A binder for this site has to cover a few greasy side chains, from valine, leucine and isoleucine, while also accommodating the serines, glutamines and charged residues around them. The site is mostly helical and belongs to a NIPSNAP domain-containing protein from Alkalihalobacillus; the sequence used may be a single domain of that protein. The binder is an 83-residue minibinder. All structures and effects on binding described here come from computer modelling rather than measurement.

Target sequence: MTKELQIFMEYKVKQEMIEEYEKLMSSILQQLEVLGATDINWFVASDQPYLYVEMFKVETHRQYEEIKQIRQSTSEPIFGKMIPLIEGGEKKIHCWAFERKE

Starting binder sequence: SLRRRMEDLVREIEEVLKKEGVTENQRKGLSEIKEALERGEFQEKIPEAANTVYADGEPIKDRAIVEILKEAYRINRAVAALQ

The predicted pose of the binder on its target:
Amino acid sequence: MTKELQIFMEYKVKQEMIEEYEKLMSSILQQLEVLGATDINWFVASDQPYLYVEMFKVETHRQYEEIKQIRQSTSEPIFGKMIPLIEGGEKKIHCWAFERKE
Amino acid sequence: SLRRRMEDLVREIEEVLKKEGVTENQRKGLSEIKEALERGEFQEKIPEAANTVYADGEPIKDRAIVEILKEAYRINRAVAALQ
């Protein structure tokens, strides 16, 4: 059974790297689209400094697992550039998939 | 059919490669996608070629190139699902 998944990616950006991170995000969001993500949104937390969230949908659990894996890979030309900007590195890029109940 | 989708994508890549605004990295990566489709080589070849297209480090402005990349990934996933 194919179920669309709502994905959340959450991480903190190093304070001194905010400008570089925000410049990179246009490329990150486009790469997500290329990988098949839809309804892509990018947020900063209103009450936690430097905490960012990406929300998007994918069609399959395999797409979710592929994106989760490549978002942690320093060898990726676009996604890998983000990792040095993240407080705690790849292990602190949190990713969850949810199925709609309604 | 999957074969027809691959053939259509090859033709679309050929049309895009005629454009003046295509960067060297975009040209290289699109050519690699075309070769992969023509040889039936998938899996790692498609992501590697897409990464070449993005080697400029900036978002792609030409939507035709973005749509080519999206379709290439869809085909790659479809081939993997036949396993």

At the start, the binder's helix 3 sets N51 against target P77 and Y54 against a patch around target Q30. In the following loop, binder P59 rests on target S26, and the backbone of binder I60 hydrogen-bonds to target Q30. Helix 4 runs past target E33, V34 and L35 and reaches Q63. Edits are always to the binder, and each design is built on, and compared with, the best design so far.

With N51E and K70P introduced, the predicted affinity for the target falls sharply. No reliable bound structure emerges. Binder N51 had packed on target P77, while K70 had packed on target E33 and V34 and formed a salt bridge with E33. Proline removes that charge and tends to disrupt a helix, making it a plausible cause, though the edits are not tested apart. Neither is kept.

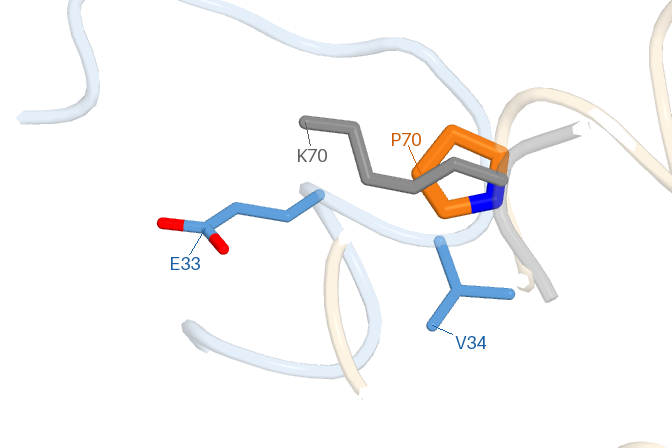
K70P near target E33 and V34, with the old side chain in gray, the new one in orange and target residues in blue. In every panel, a dashed line is a polar contact in that particular model; the text counts only contacts that most of the models share.

Our model suggests that Y54T enhances recognition of the target. The tyrosine in helix 3 had hydrogen-bonded to target Q30 and packed on Q30, Q31, V34 and I78; threonine keeps only the contact with I78. Lost contacts do not explain a gain, but the large ring may have been a poor fit among these partly polar neighbors. Y54T is carried forward.

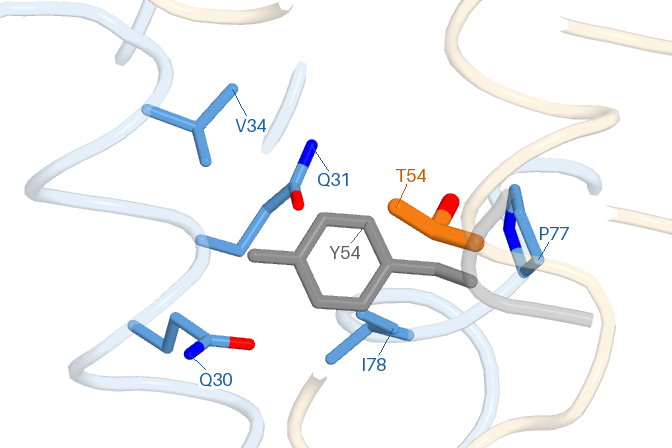
Y54T with target Q30, Q31, V34, P77 and I78.

For binding to the target, E58F is predicted to be very harmful. The binder's loop glutamate only grazes target S27, and with phenylalanine the model cannot place the binder with confidence. A bulky, nonpolar ring may suit this polar spot poorly or disturb the loop. E58 stays.

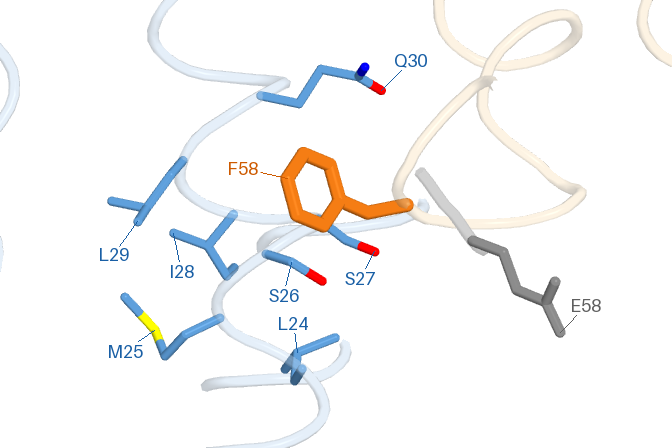
E58F, laid onto the earlier design's pose, near target S26, S27 and Q30.

Of the two, the best design so far and its L69T variant, the better predicted binder is the former. Leucine and threonine both pack on target V34 from helix 4, so the contact itself survives. Threonine is shorter, more polar and branched at the β-carbon, which may make it a poorer partner for valine and a less comfortable helix residue. L69 is retained.

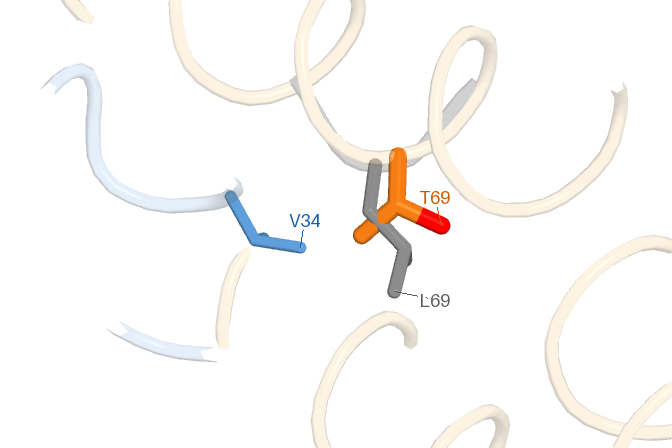
L69T beside target V34.

The pair P59S and K70Y is expected to weaken the complex greatly. The modelled binding mode becomes uncertain. Binder P59 had rested on target S26 and S27, and K70 had supplied packing on target E33 and V34 along with its salt bridge. Tyrosine cannot replace that charge pairing. This again points toward K70, but the loop edit could contribute, and both are dropped.

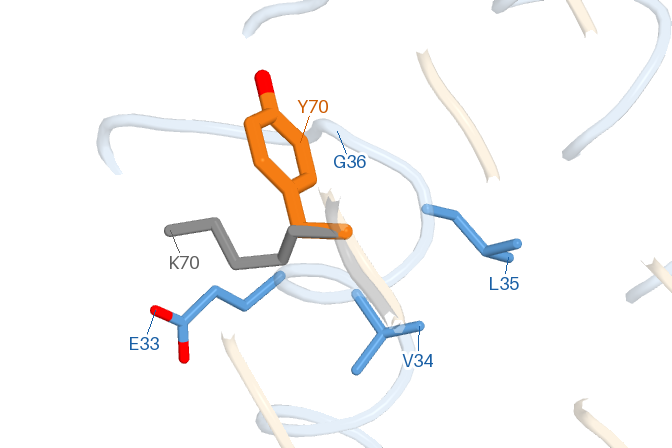
K70Y, laid onto the earlier design's pose, with target E33, V34, L35 and G36.

With A80W introduced, predicted affinity drops steeply. The alanine, near the end of helix 4, just brushes target R62, and the tryptophan variant has no dependable docked position. Tryptophan can stack against arginine, but there may be no room for so large a ring here. A80 stays.

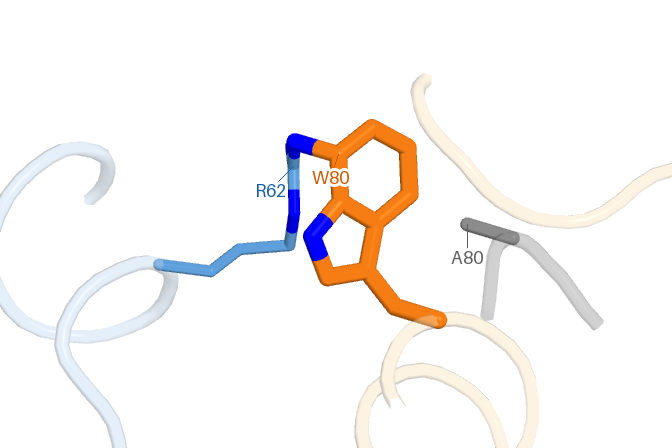
A80W next to target R62.

Our model suggests that E58M with V66F strongly hinders recognition of the target. Both new side chains extend what were marginal contacts: M58 packs on target S27, Q30, Q31 and I78, and F66, in helix 4, on target Q30, E33 and V34. Meanwhile binder T54 leaves target I78, binder R63 loses its salt bridge to target E33, and binder E67 no longer sits near that like charge. The added bulk seems to displace useful contacts, though neither edit can be singled out. Both are discarded.

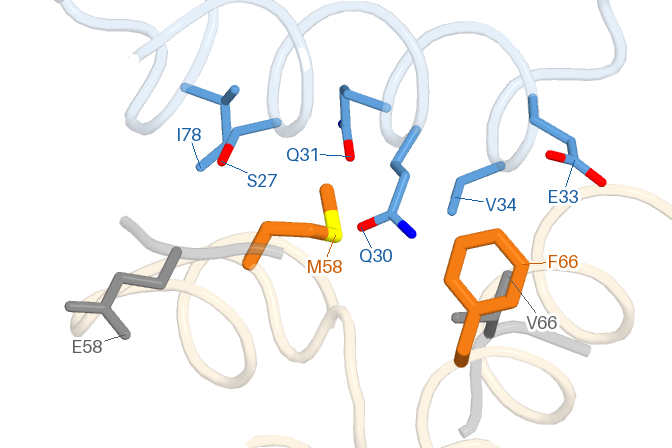
E58M and V66F with target S27, Q30, Q31, E33, V34 and I78.

For binding to the target, P59N is predicted to be of little consequence. Where proline simply packed on target S26 and S27, asparagine hydrogen-bonds to both, including the S27 backbone, and still packs on S26. These bonds may only repay the cost of taking polar groups away from water and loosening the loop. The edit is not adopted.

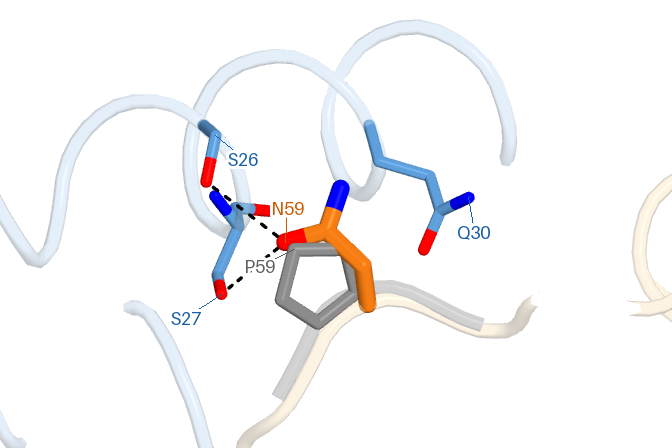
P59N with target S26, S27 and Q30.

Between the best design so far and its P59E variant, the model favors the variant as a binder. Glutamate preserves proline's packing on target S26 and S27 and adds a hydrogen bond to S26. Nearby, the backbones of binder D56 and G57 gain hydrogen bonds to target K81, and binder V66 packs on target Q30. Since asparagine also bonded to the serines without benefit, the gain may come from how the whole loop settles, or from the negative charge. P59E is carried forward.

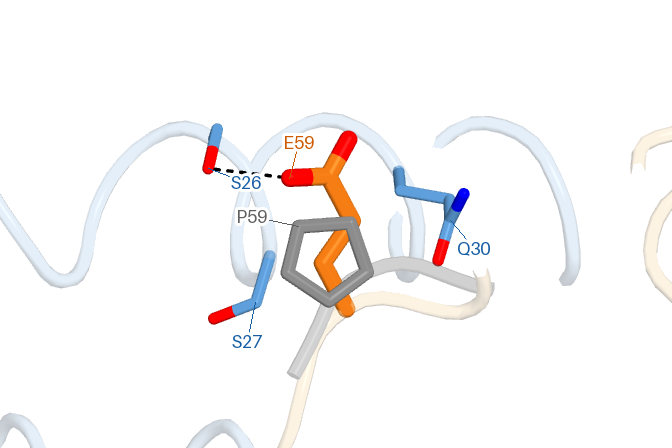
P59E with target S26, S27 and Q30.

R77W is expected to leave the strength of the complex about unchanged. The helix 4 arginine hydrogen-bonds to the backbone of target L35 and packs on target Q63. Tryptophan instead packs on both and hydrogen-bonds to target E66, while binder D56 loses its backbone bond to target K81. The exchange appears roughly even, and R77 stays.

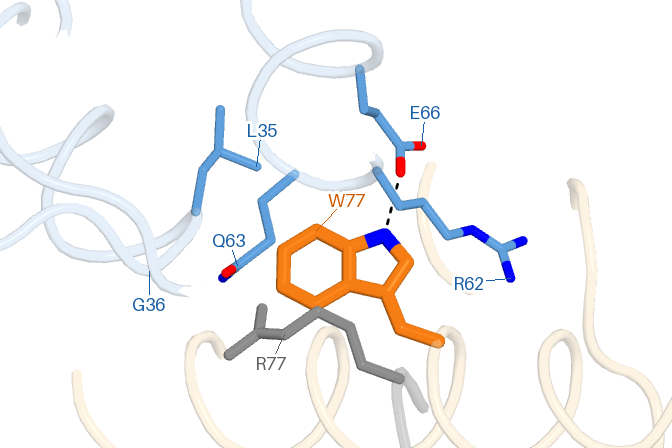
R77W with target L35, G36, R62, Q63 and E66.

With G57V introduced, predicted affinity holds steady. The loop glycine's backbone had bonded to target K81; valine bonds through its backbone to target S27 and packs on target I78 and K81. Binder E59 trades its packing on S27 for a backbone bond to it, and binder D56 loses its bond to K81. The loop seems to rearrange without net benefit, so G57 is retained.

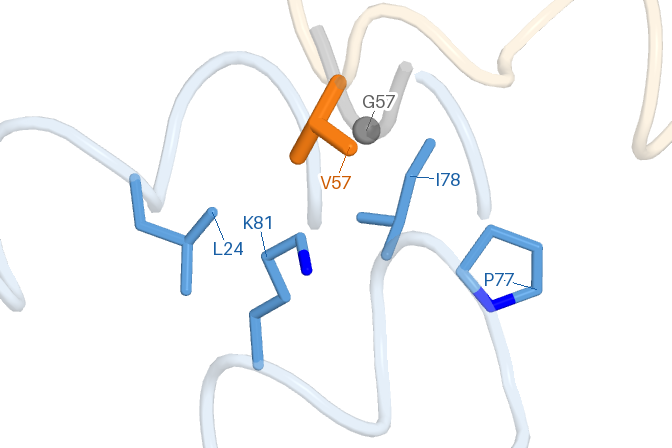
G57V with target L24, P77, I78 and K81.

Our model suggests that R3E together with A81E improves recognition of the target. Binder position 3, in helix 1, has no lasting target contact before or after. Binder position 81, in helix 4, goes from no steady contact to a glancing one with target R62, and the bond from binder D56 to target K81 is lost. These contacts explain little. Both edits make the binder more negative, which might help near R62 or affect its own fold, but the credit cannot be divided. Both are carried forward.

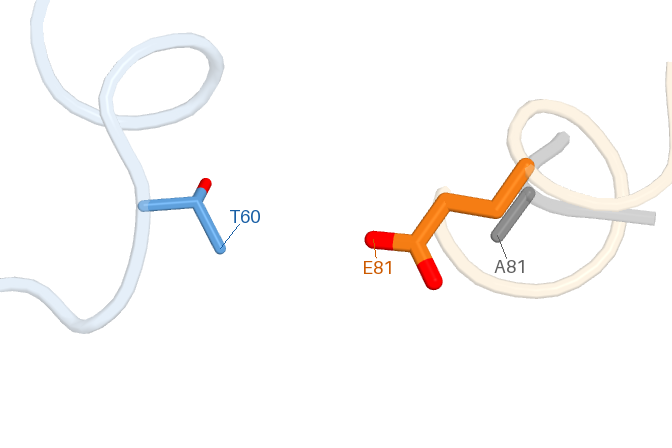
A81E near target T60.

For binding to the target, R77H is predicted to make little difference. Histidine gives up arginine's bond to the target L35 backbone and its packing on target Q63, and rests on target R62 instead. As with tryptophan, a different set of contacts serves about equally well, suggesting a tolerant position. R77 is kept.

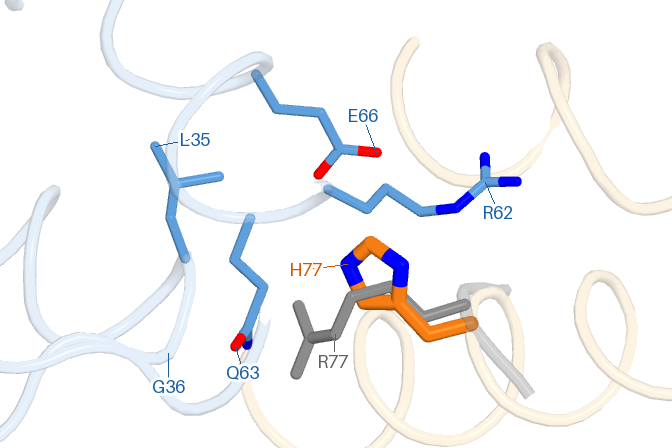
R77H with target L35, G36, R62, Q63 and E66.

Of the best design so far and its P47T variant, neither is clearly the better predicted binder. Proline and threonine at this helix 3 position both lack steady contact with the target, so the swap probably has little bearing on the interface. P47 stays.

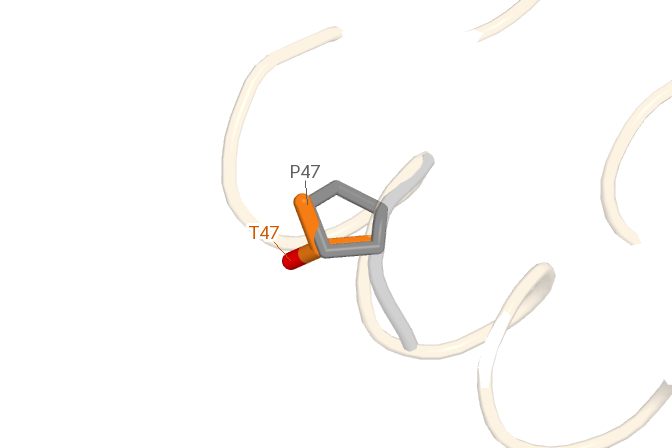
P47T, with no target residue close enough to be drawn.

R27K is expected to leave the complex much as it is. This binder position in helix 2 makes no sustained target contact with either side chain, and lysine conserves the positive charge. The edit is not taken up.

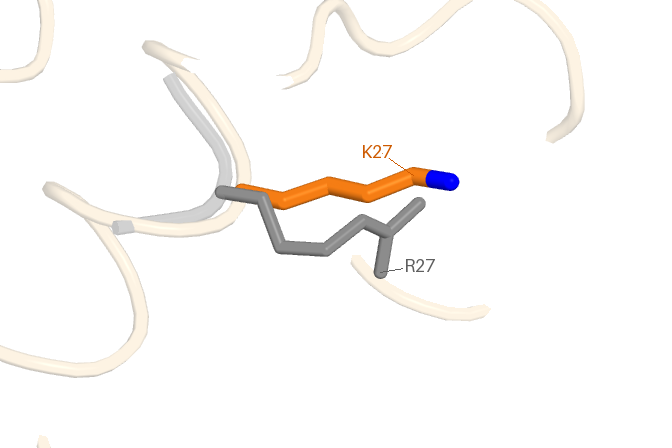
R27K, with no target residue near enough to be shown.

With L69I introduced, predicted affinity falls a long way. Isoleucine still packs on target V34, so the contacts do not account for the loss. It is as hydrophobic as leucine but shares threonine's β-branching, which suggests that shape or helix preference matters more here than greasiness alone. L69 stays.

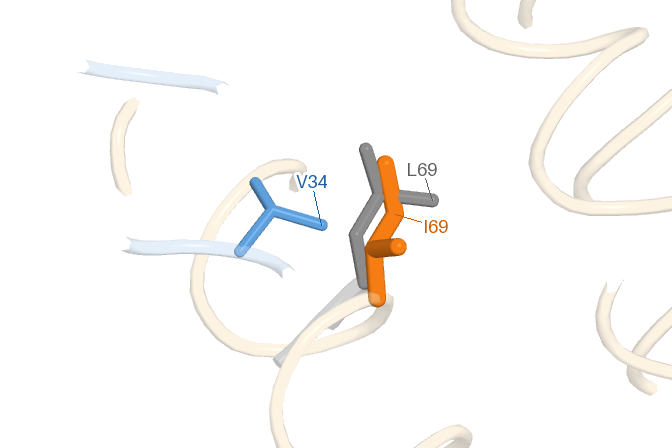
L69I beside target V34.

The best design overall carries R3E, Y54T, P59E and A81E. It is predicted to bind far better than the starting design, and its interface is modelled with confidence.

Final binder sequence: SLERRMEDLVREIEEVLKKEGVTENQRKGLSEIKEALERGEFQEKIPEAANTVTADGEEIKDRAIVEILKEAYRINRAVAELQ

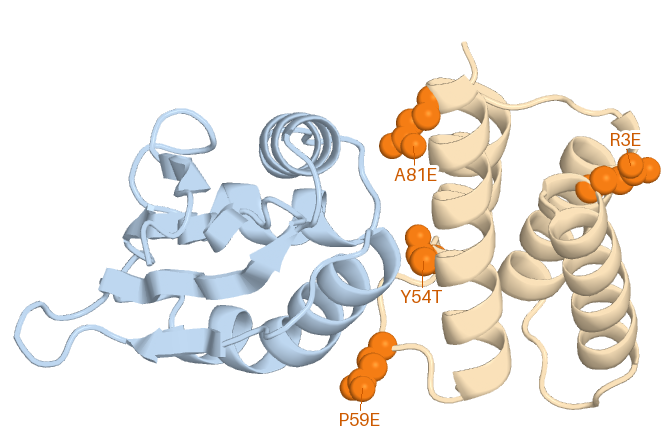
The whole final complex, with the target in pale blue, the binder in pale orange and side chains that differ from the start as orange spheres.

The predictions favor a binder whose helix 4 covers target V34 and L35 and pairs positive charges with target E33. Binder L69, K70 and Y73 provide the packing, and R63 and K70 the salt bridges. Position 69 prefers leucine to either β-branched residue tried. Lysine is the prudent choice at 70, although it was only ever replaced alongside another edit, and Y73 was never varied. Position 77 accepts arginine, tryptophan or histidine about equally.

On the other side of the interface, the model favors a small threonine over tyrosine at binder 54, resting on target I78, and a glutamate at binder 59 that both packs against the target's serines and hydrogen-bonds to S26. Backbone bonds from binder G57 to target K81 and from binder I60 to target Q30 accompany these, as does the packing of binder N51 on target P77 and binder V66 on target Q30. Glutamates at binder 3 and 81 are favored as a pair. The things to avoid are large aromatic residues at binder 58 or 80, and added hydrophobic bulk at 58 and 66 together: at this site, more contact does not by itself improve predicted binding.